# Fitting a nanobody to an N-acetyltransferase surface

How can a binder grip a surface where greasy and charged side chains lie side by side? Covering a nonpolar group is generally favorable, but covering a charge costs water contacts that must be replaced. That was the problem on this largely β-strand site of an N-acetyltransferase domain-containing protein from Pseudomonadota.

Target: MSDIERHVSDTKGRYVLTRDGVEAELTYSIMSPQRIIADHTGVPDALRGSGAGRELVERLVADARAEGVTIIALCPFVRAQASRHPEWADVFS

Starting nanobody: EVQLVESGGGLVQAGESLRLSCAASGSIADIYSQGWYRQPPGKQREGVAAINYDGFIYYAESVKGRFAISKANAKNTVYLQMNSLRPEDTAVYYCKVVDPKDDYWGQGTQVTVSS

Structure prediction before any mutation:
């Protein structure tokens, strides 16, 4: 079963999805308490096509909404997900 | 261990330009992103510009059209060209580099813009 953990320091955050012992990740930088930069999404080949990357972005979006944070989609994967989801426009800048 | 060294700060008149450099020492395998932050006197640190590994660039609205970020991968160096400087650009400027293991910060360089 997938399980997403979030690890946050004062300058960065990282989401880690573990599925069948394999990890995918999404990392971000904290620009301010209200703004983050999504830097990287890493999905290993073993998880390709499983939806792991989308799930990571979905969790990021949910948390950003709950916390009043906007996301700068510097990472190309997050950028592509944002363009495919106009309903997320409220959290992306 | 990675160390970042900023240079190029100083005191200038409004309307002038400065170019900041941030050179990384040590072994950095896969840089995810590089960026510049600033802390104005008595204010919180704020993001200024960032560049991703694929060349995508972000600028804060307050600097769009005046500042330009660039990088020289062969030198592990990121630059910030600051044109048409204003007194409100006065701050300590920090570079940041993000790789798979951590984020790294420079010590900061002072930029002071007098009117």
């Amino acid at each position: 079963m997938s399980d997403i953990e979030r690890h946050v320091s004062d300058t960065k955050g990282r989401y880690v999805l573990t599925r069948d012992g394999v990890e995918a990740e999404l990392t971000y930088s904290i620009m301010s308490p209200q703004r983050i930069i999504a830097d990287h999404t890493g999905v290993p080949d073993a998880l390709r096509g499983s939806g792991a990357g989308r799930e990571l972005v979905e969790r990021l979006v949910a948390d950003a909404r709950a916390e009043g944070v906007t996301i700068i989609a510097l990472c190309p994967f997050v950028r592509a997900q944002a363009s495919r989801h106009p309903e997320w426009a409220d959290v992306f800048s | 261990e990675v160390q970042l060294v900023e240079s190029g700060g100083g005191l200038v008149q409004a309307g002038e330009s400065l170019r900041l450099s941030c050179a990384a020492s040590g072994s950095i395998a896969d840089i995810y992103s590089q960026g510049w932050y600033r802390q104005p006197p008595g204010k919180q640190r704020e993001g200024v510009a960032a560049i991703n590994y694929d060349g995508f660039i972000y600028y804060a609205e307050s600097v769009k059209g005046r500042f330009a970020i660039s990088k020289a991968n062969a030198k592990n160096t990121v630059y910030l060209q600051m044109n048409s400087l204003r007194p409100e650009d006065t701050a300590v400027y920090y570079c940041k580099v993000v790789d798979p293991k951590d984020d790294y910060w420079g010590q900061g360089t002072q930029v002071t813009v007098s009117s």

All structures and binding effects here were computed from a model's assessment of the interface, not measured. Nanobody numbering is sequential, and each trial altered the parent, the best design up to then.

## Trial 1: Ser33 to Ile

Ser33, in CDR1, hydrogen-bonded to target Asp39. With Ile there, predicted affinity decreased. Ile touched target Asp39 and Leu74, but probably crowded the carboxylate without offering it a donor.

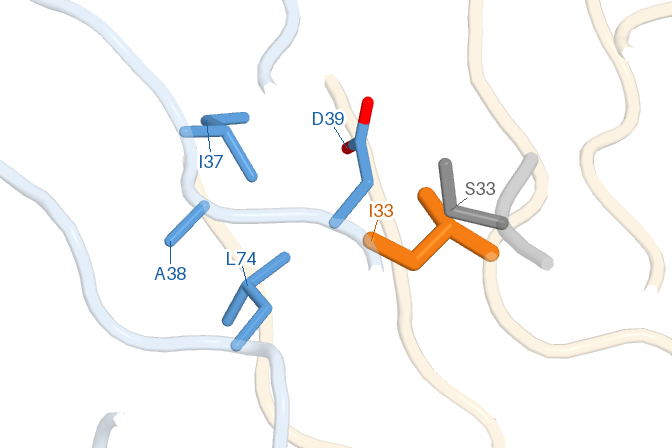
Ser33 to Ile near target Asp39 and Leu74, with the old side chain gray, the new one orange and target residues blue. Dashes in these pictures mark polar contacts in a single prediction; some don't hold up in repeat predictions, and the text doesn't count them.

## Trial 2: Phe56 to Thr, Asp102 to Asn

Phe56, in CDR2, lay against target Leu74 and Arg79, while Asp102, in CDR3, formed a salt bridge with target Lys12. The pair of changes was expected to hurt. Thr kept only the Leu74 contact and Asn had no stable partner. The lost charge pair was a plausible cause, though neither change was isolated.

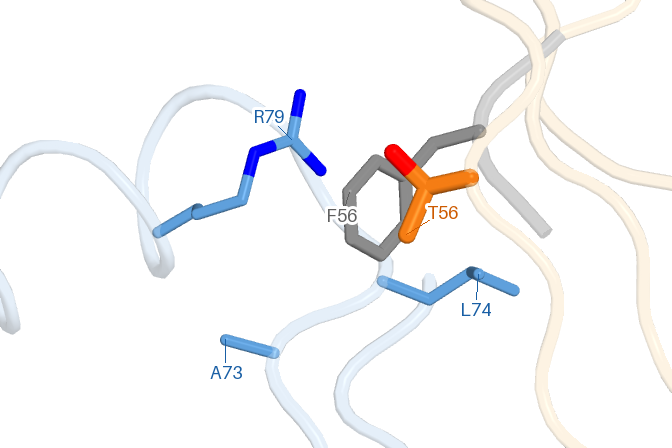
Phe56 to Thr beside target Leu74 and Arg79.

## Trial 3: Val98 to Arg, Lys101 to Gly

In CDR3, Val98 rested on target Asp39 and Lys101 grazed target Lys12. The variant was predicted to bind more tightly and became the parent. Arg reached target Lys12 and Thr27 and hydrogen-bonded to the Gly13 backbone, while Gly101 remained peripheral. Binder Tyr32 and Gly47 also gained hydrogen bonds, to target His40 and the Met31 backbone respectively. Arginine's reach may have helped, as may removing a positive charge near Lys12.

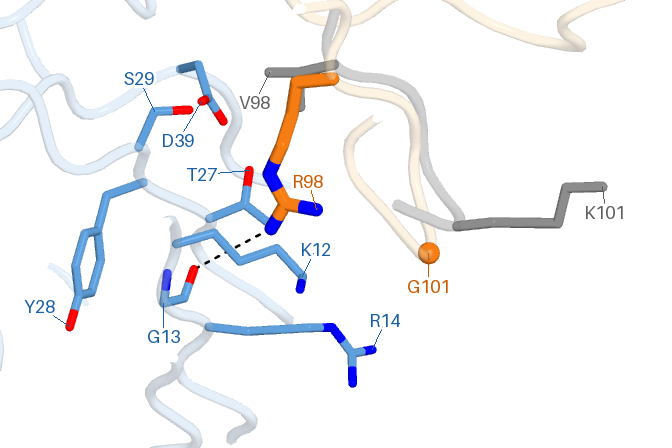
Val98 to Arg and Lys101 to Gly, with target Lys12, Gly13, Thr27 and Asp39.

## Trial 4: Tyr32 to His, Tyr53 to Arg

Tyr32, in CDR1, hydrogen-bonded to target Glu25 and His40, and Tyr53, in CDR2, leaned on target Pro76. Predicted affinity fell sharply. The model could not place this nanobody reliably, so its contacts offered no explanation.

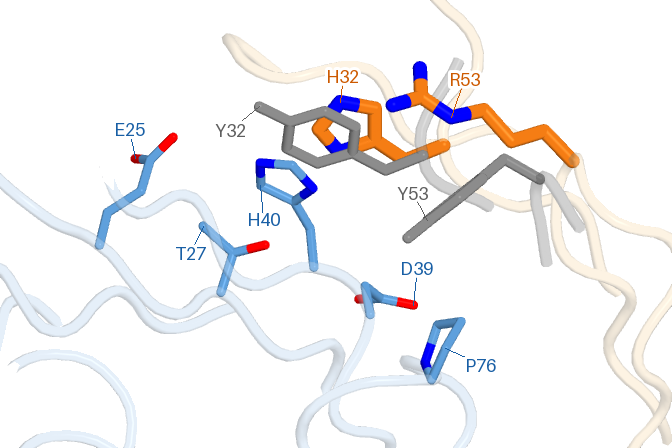
Tyr32 to His and Tyr53 to Arg, with target Glu25, His40 and Pro76.

## Trial 5: Arg98 to Tyr

Arg98 touched target Lys12 and Thr27 and bonded to the Gly13 backbone. Tyr was expected to hurt badly. It met target Thr27 and Asp39 but lost the backbone bond, and the hydrogen bonds of binder Tyr32 and Gly47 disappeared. A rigid ring apparently could not replace a long, flexible donor.

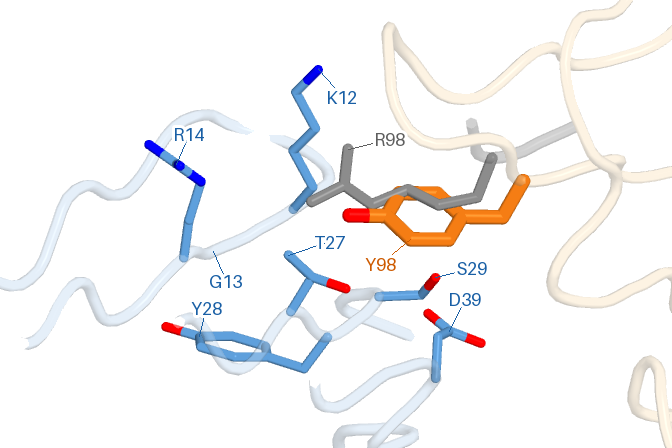
Arg98 to Tyr among target Lys12, Gly13, Thr27 and Asp39.

## Trial 6: Tyr32 to Phe, Tyr58 to Leu

Tyr32 bonded to target Glu25 and His40, while Tyr58, in CDR2, covered target Met31 and Ile72. This design was predicted to bind much more weakly. Phe still touched His40 but made neither hydrogen bond. Leu added target Ile37 and Leu74 to its neighbors, yet binder Tyr37 lost Met31. The extra nonpolar contacts seemingly did not offset the losses.

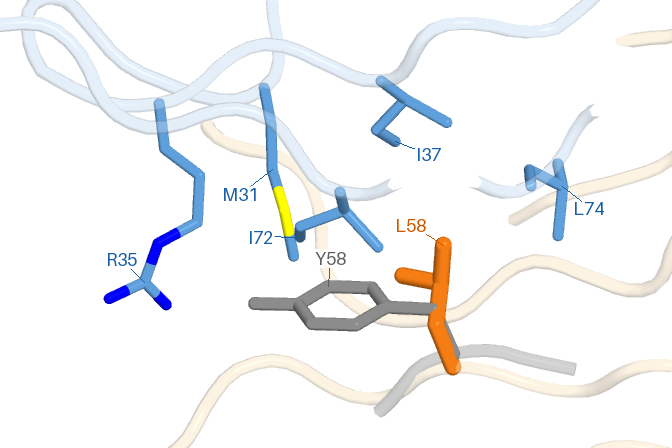
Tyr58 to Leu beside target Met31, Ile37, Ile72 and Leu74.

## Trial 7: Asn52 to Ile, Asp103 to Glu

Asn52, in CDR2, hydrogen-bonded to the backbone of target Asp39 and Leu74. Asp103, in CDR3, bonded to target Thr11 and formed a salt bridge with Lys12. Predicted affinity dropped steeply. Ile lost both backbone bonds, Glu lost the salt bridge, and binder Tyr53 and Asp54 left target Pro76. Either change could have been responsible.

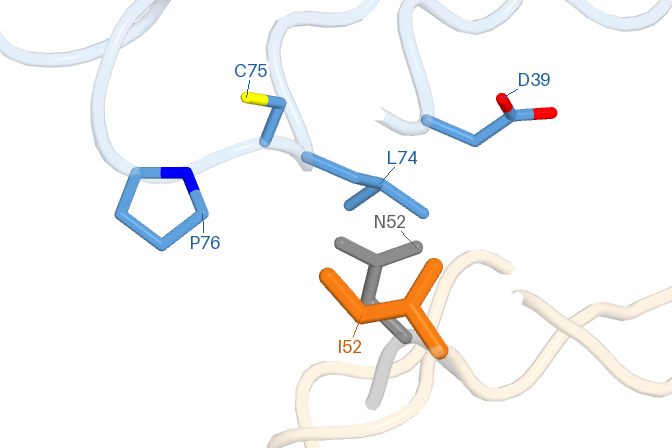
Asn52 to Ile near target Asp39, Leu74 and Pro76.

## Trial 8: Tyr32 to Gln, Asp103 to Gln

Tyr32 engaged target Glu25 and His40, and Asp103 held target Thr11 and Lys12. Two glutamines were expected to hurt greatly. Gln32 only brushed target Asp39 and His40, while Gln103 touched Lys12 with no salt bridge or Thr11 bond. Polarity alone apparently could not reproduce the original pairings.

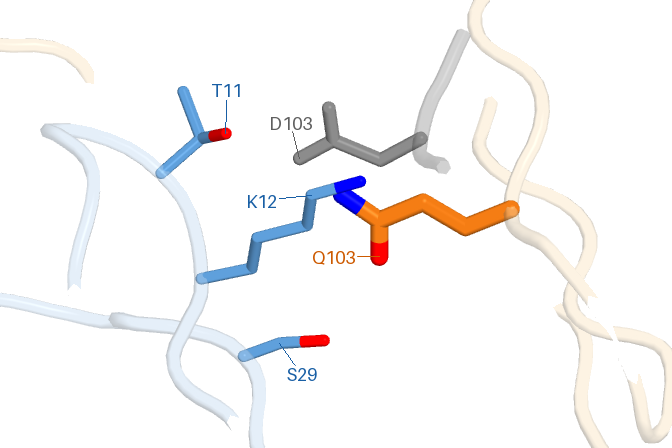
Asp103 to Gln beside target Thr11 and Lys12.

## Trial 9: Tyr32 to His

This time Tyr32, the partner of target Glu25 and His40, changed alone. Predicted affinity was essentially unchanged, and the parent was kept. His bonded to target Thr27 and touched Asp39 and His40, suggesting that another polar ring could serve. That pointed to Arg53, alone or in combination, as the trouble in trial 4.

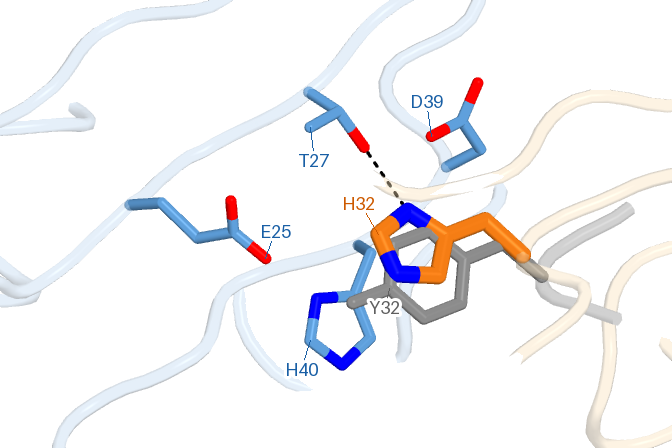
Tyr32 to His among target Glu25, Thr27, Asp39 and His40.

## Trial 10: Tyr32 to Ile, Tyr58 to Ser

Tyr32 bonded to target Glu25 and His40, and Tyr58 lay over target Met31 and Ile72. Weaker binding was predicted. Ile touched target Asp39 and His40 without hydrogen bonds, and Ser retained only Ile72. Both polar pairing and nonpolar cover had shrunk, and either may have mattered.

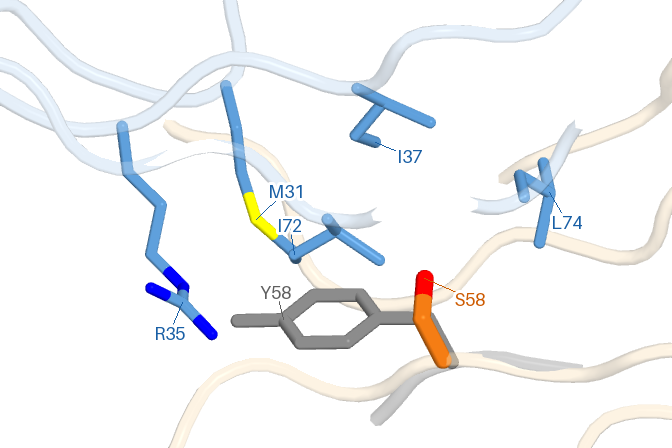
Tyr58 to Ser near target Met31 and Ile72.

## Trial 11: Asp102 to Val

Asp102 formed a salt bridge with target Lys12. Replacing it with Val greatly decreased predicted affinity. Val scarcely reached the lysine and nothing else shifted notably, which suggested that the charge pair itself mattered.

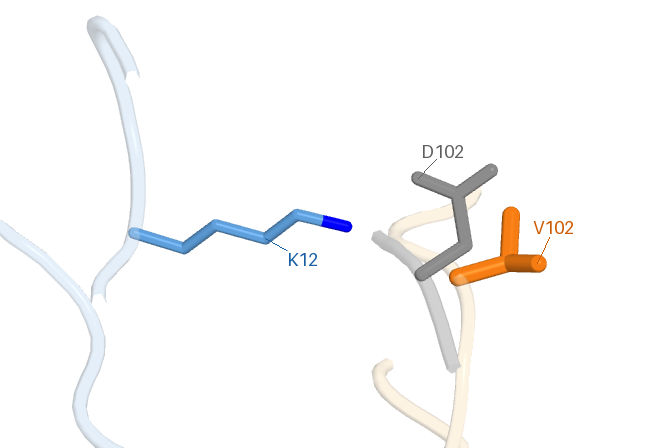
Asp102 to Val beside target Lys12.

## Trial 12: Ile57 to Thr

Ile57, in CDR2, made only glancing contact with target Leu74. Thr was expected to help, and this design became the parent. Its own contact stayed marginal, but binder Ser33 regained its bond to target Asp39, and framework Tyr37 bonded to the target Ile30 backbone. Those bonds had also appeared in trial 9 without a net gain, so the contacts did not fully explain the result.

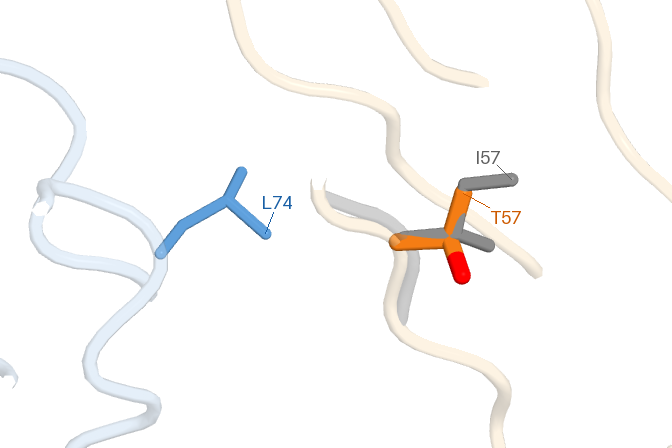
Ile57 to Thr near target Leu74.

## Trial 13: Asn52 to Asp, Tyr53 to Asn

Asn52 bonded to the backbone of target Asp39 and Leu74, while Tyr53 touched target His40 and Pro76. The variant was predicted to bind more weakly. Asp52 lost both bonds, Asn53 had no lasting contact, and binder Asp54 lost its salt bridge with target Arg79. Aspartate's lack of an amide donor may have contributed, as may the missing ring.

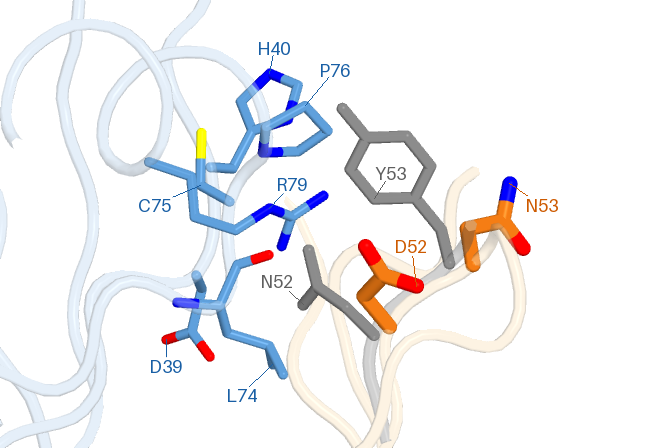
Asn52 to Asp and Tyr53 to Asn, with target Asp39, His40, Leu74 and Pro76.

## Trial 14: Ser33 to Ile

Ser33 again hydrogen-bonded to target Asp39 in the current parent. Here Ile was expected to hurt severely. It touched target Ile37 and Asp39, but the serine's bond vanished, as did binder Asn52's bond to the Asp39 backbone. The bulkier side chain probably disturbed a shared polar network.

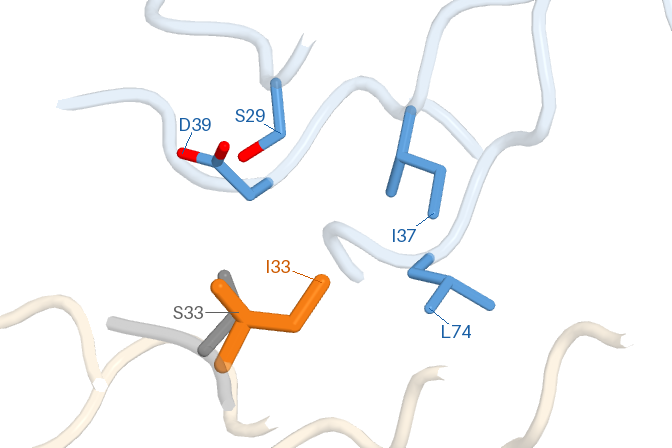
Ser33 to Ile beside target Ile37 and Asp39.

## Trial 15: Lys96 to Leu, Arg98 to Tyr

Lys96, in CDR3, hydrogen-bonded to target Ser29, and Arg98 to the target Gly13 backbone. Predicted affinity decreased markedly. Leu found no consistent partner, while Tyr lay against target Ser29, Ile37, Asp39 and Leu74, and binder Ser33 lost Asp39. Since Tyr98 alone had fared poorly, the cost of Leu96 remained unclear.

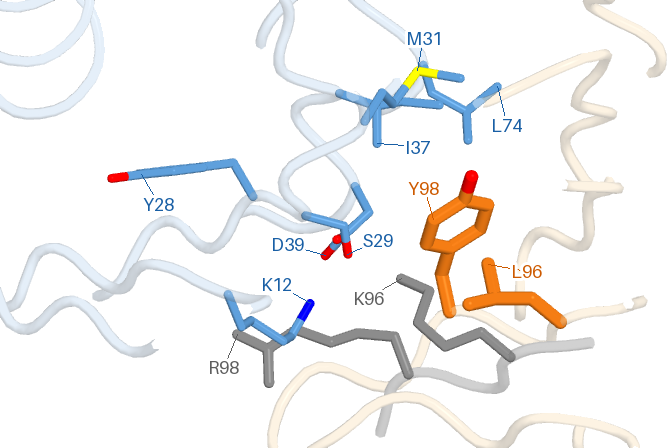
Lys96 to Leu and Arg98 to Tyr, with target Ser29, Ile37, Asp39 and Leu74.

## Trial 16: Ala50 to Trp, Pro100 to Val

Ala50, in CDR2, skimmed target Ile37 and Leu74, as Pro100, in CDR3, did target Arg14, Glu25 and Thr27. Much weaker binding was predicted. Trp reached target Met31 and Ile37, but binder Tyr37 lost Met31 and its Ile30 bond, and Val made no stable contact. The indole may have displaced Tyr37, or losing proline may have loosened CDR3.

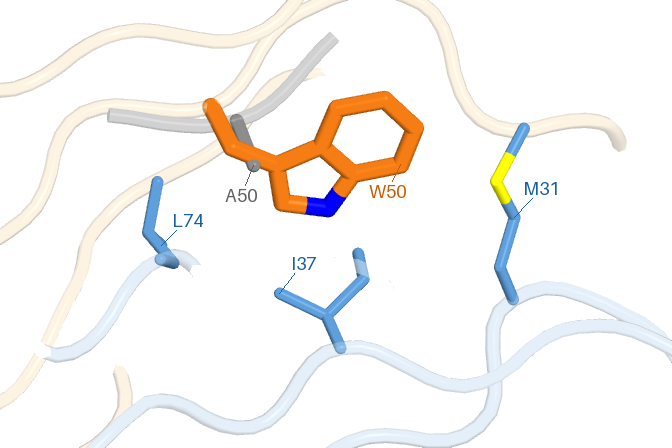
Ala50 to Trp among target Met31, Ile37 and Leu74.

## Trial 17: Phe56 to Ser

Phe56 rested against target Leu74 and Arg79. With Ser, predicted affinity increased, and the change was kept. Ser hydrogen-bonded to Arg79, while binder Tyr58 took up contact with Leu74. A small hydroxyl apparently suited the arginine while a neighbor covered the leucine. Thr in trial 2 had made no such bond and had come with the loss of Asp102.

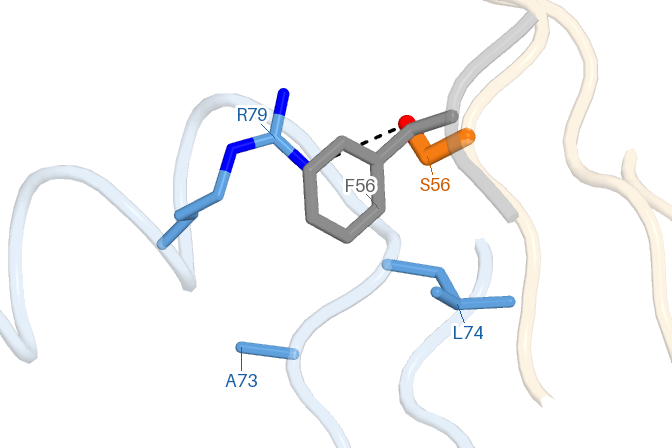
Phe56 to Ser beside target Leu74 and Arg79.

## What this target asks of a binder

The best design carried Phe56 to Ser, Ile57 to Thr, Val98 to Arg and Lys101 to Gly. It had a confidently modelled interface and was predicted to bind much more tightly than the start.

Final nanobody: EVQLVESGGGLVQAGESLRLSCAASGSIADIYSQGWYRQPPGKQREGVAAINYDGSTYYAESVKGRFAISKANAKNTVYLQMNSLRPEDTAVYYCKVRDPGDDYWGQGTQVTVSS

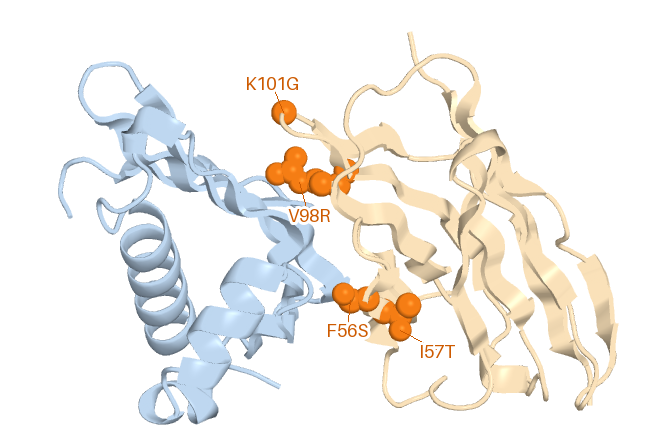
The final complex, with the target pale blue, the binder pale orange and the changed side chains as orange spheres.

The predictions favored acidic binder residues facing target Lys12, most clearly Asp102 and probably Asp103, with Arg98 reaching the target Gly13 backbone. Around target Asp39 and His40, they favored a small hydroxyl at binder position 33 and a polar ring, Tyr or His, at 32. Near target Leu74 and Arg79, they preferred Ser at binder position 56 and, for unclear reasons, Thr at 57.

Support was less direct for keeping binder Asn52 against the target backbone, Tyr53 on target Pro76, and Tyr58 over the nonpolar patch around target Met31 and Ile72, since these changed only in pairs. Binder Tyr37 on target Met31 and Asp54 beside target Arg79 were never varied.

Above all, the predictions argued against trading a well-placed hydrogen bond or salt bridge for nonpolar bulk, as with Ile33, Tyr98 or Val102 in the binder.